# A nanobody against an anti-sigma factor antagonist

The surface that the nanobody covered lay mostly in the C-terminal part of its target, an anti-sigma factor antagonist. Strands, helices and loops met there, mixing hydrophobic side chains with charged ones.

Target sequence: MHIRGDHAELTVGGSLDVRSAADARTVLHSALDEGAGDLVLDLSDLAALDATGLGVIMGAHRQAGRCGRRLVLRNVPPQMQRLLVATRLHRILAIEGGIRATPL

Starting nanobody: QVQLVESGGGMVQPGGSLRLSCAASGFTFGYSWMSWVRRAPGKGPEWVSTIDYDGKEISYADSVKGRFTISRDNAKNTLYLQMNSLKPEDTALYYCARPLQYPGRPEHRHWGQGTQVTVSS

Predicted structure:
Amino acid sequence: MHIRGDHAELTVGGSLDVRSAADARTVLHSALDEGAGDLVLDLSDLAALDATGLGVIMGAHRQAGRCGRRLVLRNVPPQMQRLLVATRLHRILAIEGGIRATPL
Amino acid sequence: QVQLVESGGGMVQPGGSLRLSCAASGFTFGYSWMSWVRRAPGKGPEWVSTIDYDGKEISYADSVKGRFTISRDNAKNTLYLQMNSLKPEDTALYYCARPLQYPGRPEHRHWGQGTQVTVSS
């Protein structure tokens, strides 16, 4: 798992799962604490995501709200879009490119 | 950077047909839901149709159902709108756009320059 970028835009690649969650939380929390406005997560290179990884994203969403910021997901892979719908997190998260509220 | 370039507009008689195209670049097109939005003279934007990333979920505004067909070709990064049985009230500048989904009212974040459709007898 690797995360690159700055306090406004981060690219997340590889696997966001139980093994990478602690490092991912640290990077996301630091970026949210250091900036303002939307924080964009570009997920185009994301290969794998599990329930722990979803928890990391939801933690960042909650922290963004506390900081007066908004977490925005960009380039969400189709398999992840289906997971967000199945868990109903698409009703909570801001997503570029849209996801319908109704599961497919 | 995101670019959306619409084409295929023109003048047509009522009852006629047009096919609009939208060339997309600067984002992962095959991951994105896409929409057509139109703006009639003197009016605000009106949502027309939305298609999911692989074409399996499609929705239309009531005013165009049965007459318009949205489609996409992910290999060409292109969105289409087939417009049949055109009416004068379909006269508008047509844009392709990317929706932004979040709690509350959905919005569209990126727009092209638009392509003009004029339906007149």

Residues were numbered sequentially along each chain, with no antibody scheme. All structures were computed, and every outcome came from predicted interface scores rather than measured affinity. Each round made one swap in the working design, the best sequence up to that point.

## The CDR3 and CDR1 loops

Round 1 made P99L in CDR3. The starting nanobody could not be placed reliably on the target, so its residues had no assignable contacts. The variant ranked worse and also lacked a reliable placement, leaving the drop unexplained.

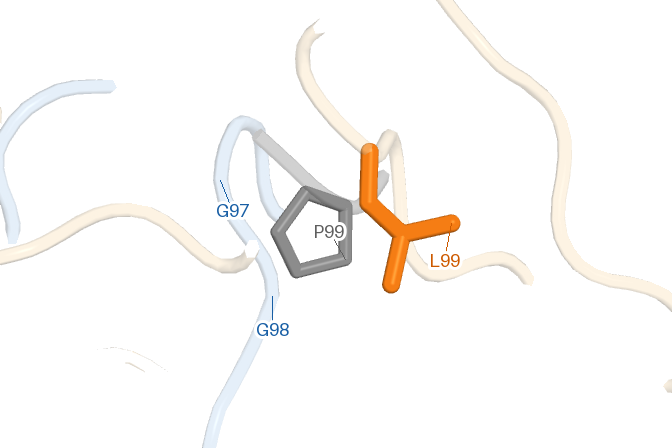
P99L is shown near target G97 and G98, with the old side chain gray, the new one orange and target residues blue. The close-ups each come from a single predicted structure, whose polar contacts are dashed; only those that persist from model to model count as bonds in the text.

Round 2 tried Q101Y, exchanging a CDR3 amide for an aromatic ring. It scored below the start, with no trustworthy structure to say why.

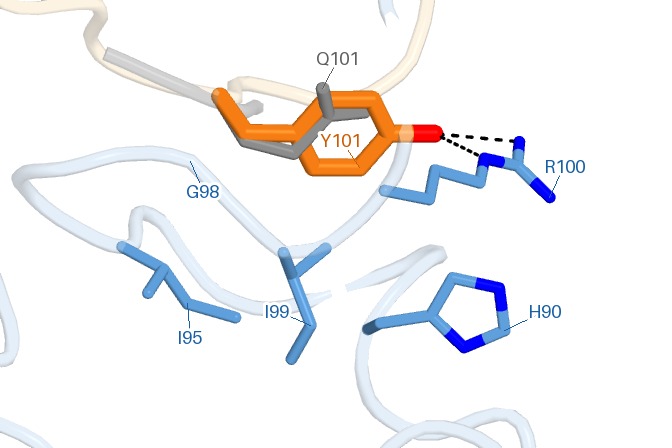
Q101Y is shown with target H90, I95 and I99.

In round 3, Y31V put a small branched side chain in place of a CDR1 ring. It underperformed in silico, and the binding mode remained uncertain.

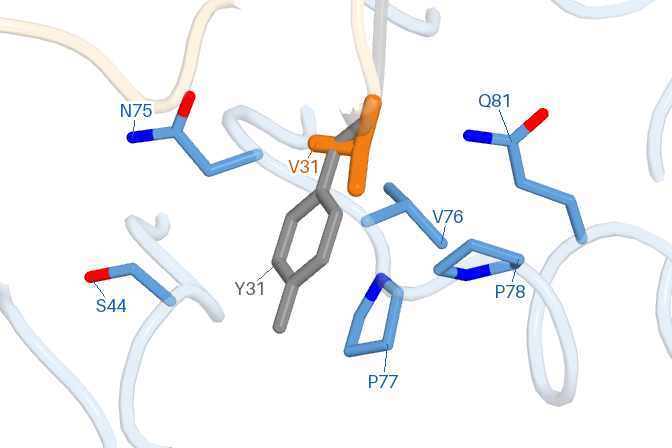
Y31V is shown with target S44, N75 to P78 and Q81.

Round 4 made another CDR1 ring smaller and more polar through F27H. This variant was predicted to bind worse, again without interpretable contacts.

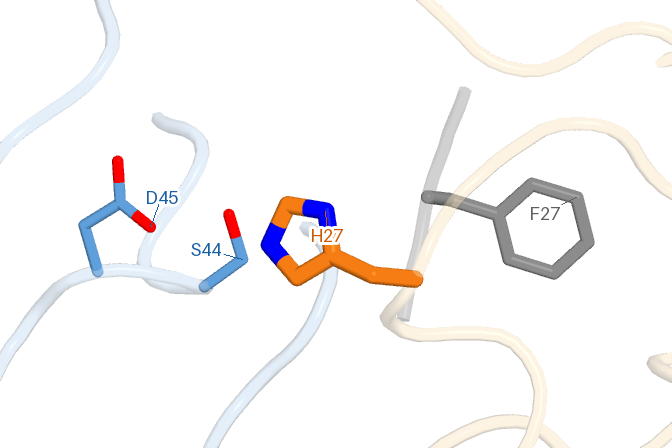
F27H is shown near target S44 and D45, with the old binder laid onto the new pose.

W33L, in round 5, traded the CDR1 indole for leucine. The swap was expected to hurt, and the placement stayed unresolved.

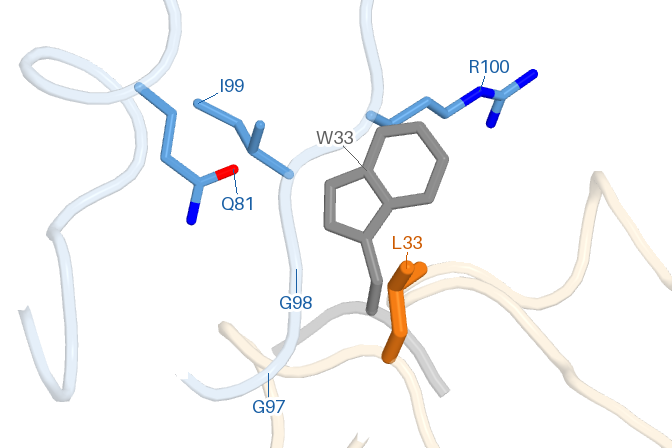
W33L is shown with target Q81 and G97 to R100.

Round 6, still on the starting sequence, replaced a CDR3 leucine through L100F. It ranked better and became the working design. The nanobody now had a credible placement, with F100 against target R70, V72, A94, I95 and E96. A broad ring probably covered this patch of small hydrophobic groups and long charged side chains better than leucine did.

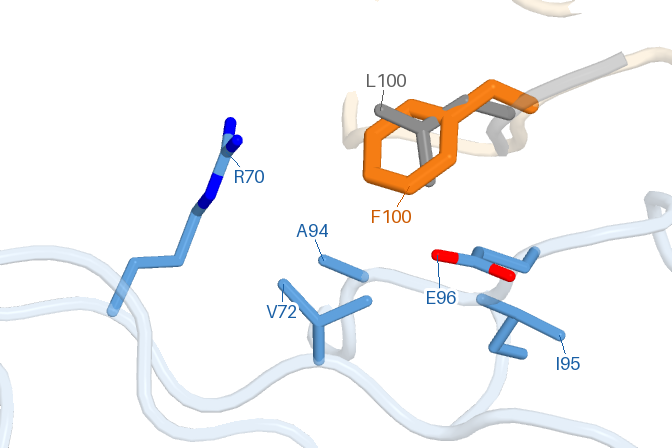
L100F is shown with target R70, V72 and A94 to E96.

## CDR3 along the target's C-terminal stretch

Round 7 made P103Y, where the binder's proline had rested on target R91 and I92. The variant scored far above the working design and was carried forward. The tyrosine kept only the I92 contact, but much changed elsewhere. Binder Y31 reached target S44, binder Y102 met target L93, and binder Q101 hydrogen-bonded to the backbone of target H90. Meanwhile, binder W47 left the target's own P103, and binder F100 left target V72. The gain may have come from a resettling of the loop more than from the ring itself.

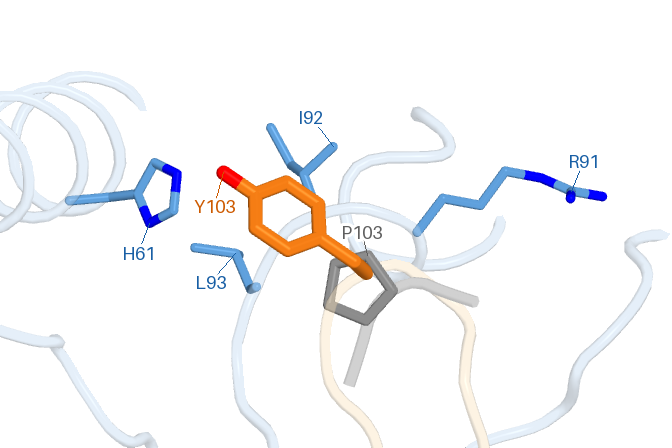
P103Y is shown with target H61 and R91 to L93.

Round 8 tested Q101I. The glutamine had hydrogen-bonded to the target backbone at H90 through its side chain and at I95 through its main chain. The swap ranked worse. Isoleucine kept the I95 bond and touched target G98 and I99, while binder F100 regained target V72 and binder Y103 engaged target L93. However, the H90 bond disappeared, binder Y102 left target L93 and A94, and binder R109 lost its salt bridge to target E96. The added packing apparently did not repay these losses.

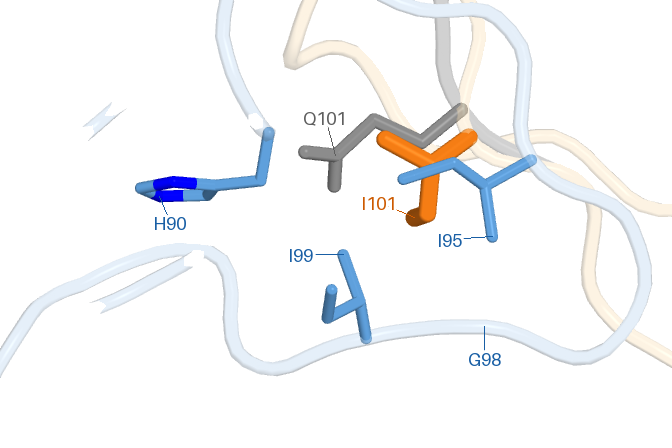
Q101I is shown with target H90, I95, G98 and I99.

Round 9 repeated P99L, now with the proline lying against target G97 and G98 and sharing backbone hydrogen bonds with them. The variant was predicted to bind far worse and could no longer be placed reliably. Either extra bulk or a looser backbone might have been responsible.

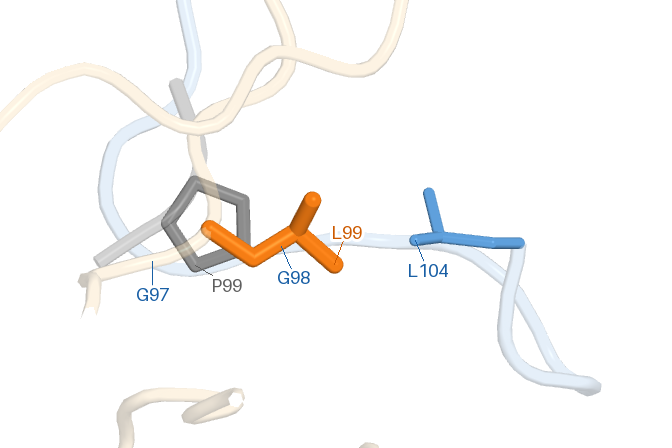
P99L is shown with target G97, G98 and L104.

In round 10, P99A put a small side chain beside the same target glycines. It too scored far below the working design, with no dependable placement. Since small and large replacements both hurt, the likelier cause was loss of the proline ring, which restricts the backbone and may have held it ready to pair with the target.

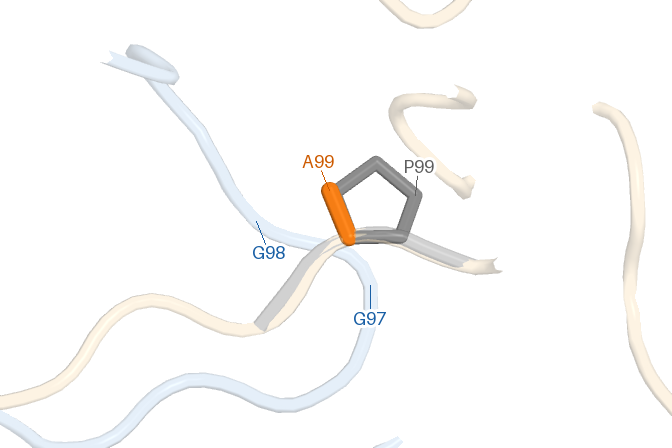
P99A is shown with target G97 and G98.

Round 11 made F100N, removing the ring that lay on target A94, I95 and E96. It ranked far worse, and the binding mode became uncertain. Phenylalanine had now outperformed both leucine and asparagine in silico, suggesting that this patch suited a large, flat, nonpolar group.

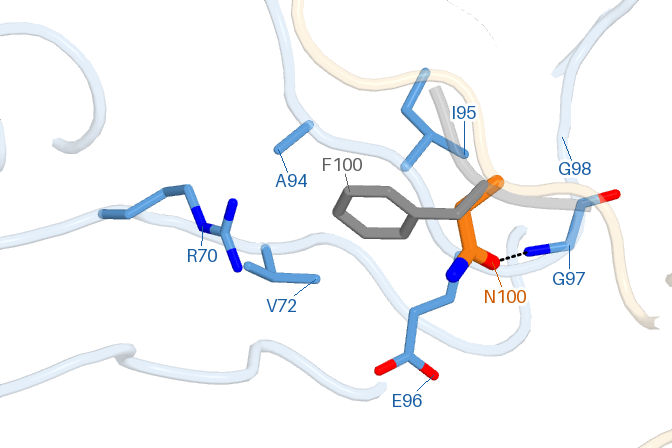
F100N is shown with target R70, V72 and A94 to G98.

## The CDR1 and CDR2 side

Round 12 introduced F27Q in CDR1, where the phenylalanine had only grazed target N75. The variant underperformed by a wide margin in silico and had no reliable placement. So slight a contact did not explain the loss. Because histidine had also hurt here, the hydrophobic ring may have supported the fold of CDR1 itself.

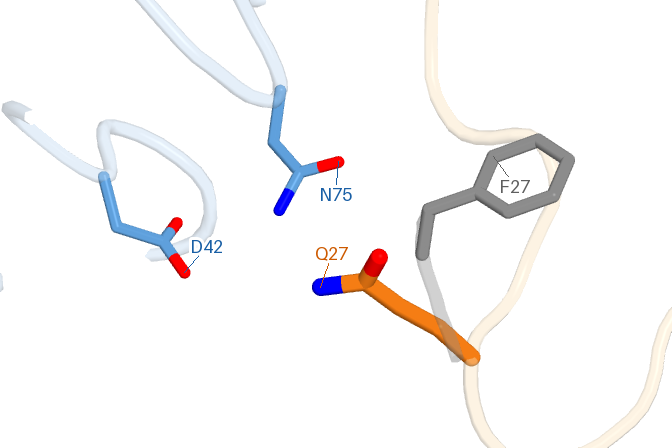
F27Q is shown near target D42 and N75, with the variant laid onto the earlier design's pose.

S32H, in round 13, enlarged a CDR1 serine that had just brushed target G97. It was expected to hurt badly. No new contacts could be assigned, though the imidazole may have been too big for the available space.

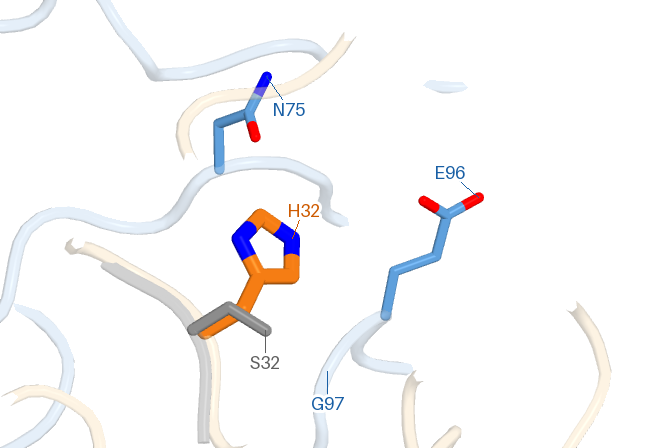
S32H is shown with target N75, E96 and G97.

Round 14 made E57Y in CDR2, where the glutamate had lain against target R100 and formed a salt bridge with it. The ranking was essentially unchanged, and the swap was not kept. Tyrosine still touched the arginine, so either the charge pair mattered little or the ring made up for it.

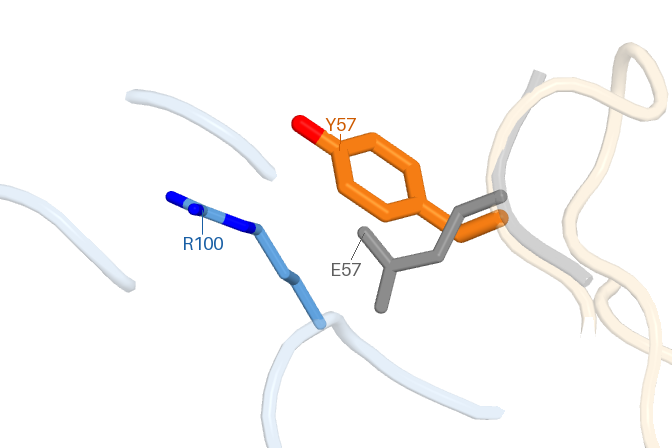
E57Y is shown with target R100.

Round 15 returned to Y31V. The tyrosine now spread across target S44, N75, V76, P77 and P78, and its backbone hydrogen-bonded to target Q81. Valine scored far below it and left the complex poorly defined. As in round 3, the smaller residue fared worse, plausibly because it could not span this surface, whose prolines made good partners for an aromatic ring.

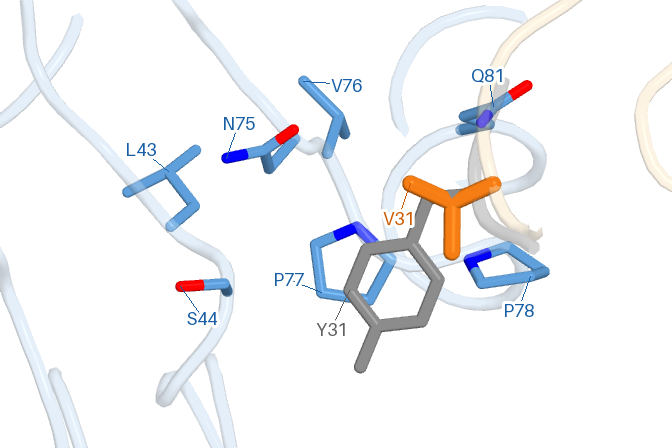
Y31V is shown with target S44, N75 to P78 and Q81.

## The base of CDR3

Round 16 made R98P. The binder's arginine had formed a salt bridge with target E96 and leaned on target G97. The variant was predicted to bind better and was kept. Proline gave up the salt bridge and only skimmed G97. Further along, binder F100 recovered target V72, and binder Y103 gained packing and a hydrogen bond with target H61, although binder Y102 lost target L93. A stiffer base may have positioned the rest of the loop more favorably.

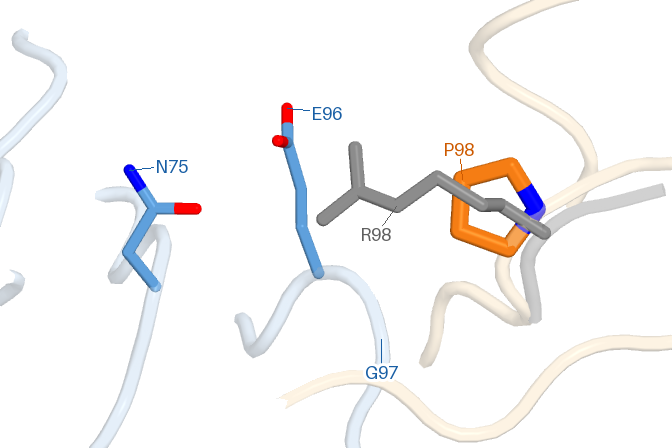
R98P is shown with target N75, E96 and G97.

## The whole interface

The best design combined L100F, P103Y and R98P, and it ranked far better than the start.

Its sequence was: QVQLVESGGGMVQPGGSLRLSCAASGFTFGYSWMSWVRRAPGKGPEWVSTIDYDGKEISYADSVKGRFTISRDNAKNTLYLQMNSLKPEDTALYYCAPPFQYYGRPEHRHWGQGTQVTVSS

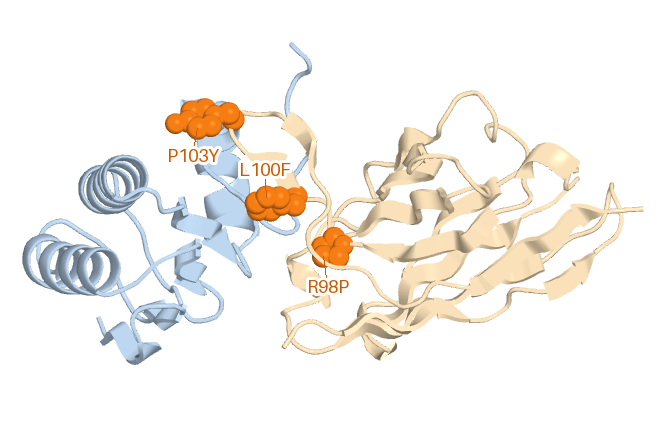
The whole complex is shown with the target pale blue, the binder pale orange and the side chains that differ from the start as orange spheres.

The predictions favored a CDR3 that paired backbone to backbone with the target, joining binder P99, Q101, Y103 and G104 to target G97, I95, I92 and R91, respectively. They preferred prolines at binder positions 98 and 99, glutamine at 101, phenylalanine at 100 over target V72 and A94, and tyrosine at 103 beside target H61. Binder E107 formed a salt bridge with target R70, and binder R109 with target D38 and E96, despite lying near target R70 and R74. Neither binder position was varied.

In CDR1, the predictions favored aromatic residues: Y31 across target N75 to P78, W33 against target Q81 and G97 to I99, and F27, perhaps as internal support. Binder position 57 accepted either glutamate or tyrosine. The swaps to avoid, on this computed evidence, were those that shrank the binder's aromatic side chains at 27, 31, 33 or 100, added bulk at 32, made 101 more hydrophobic, or removed the proline at 99.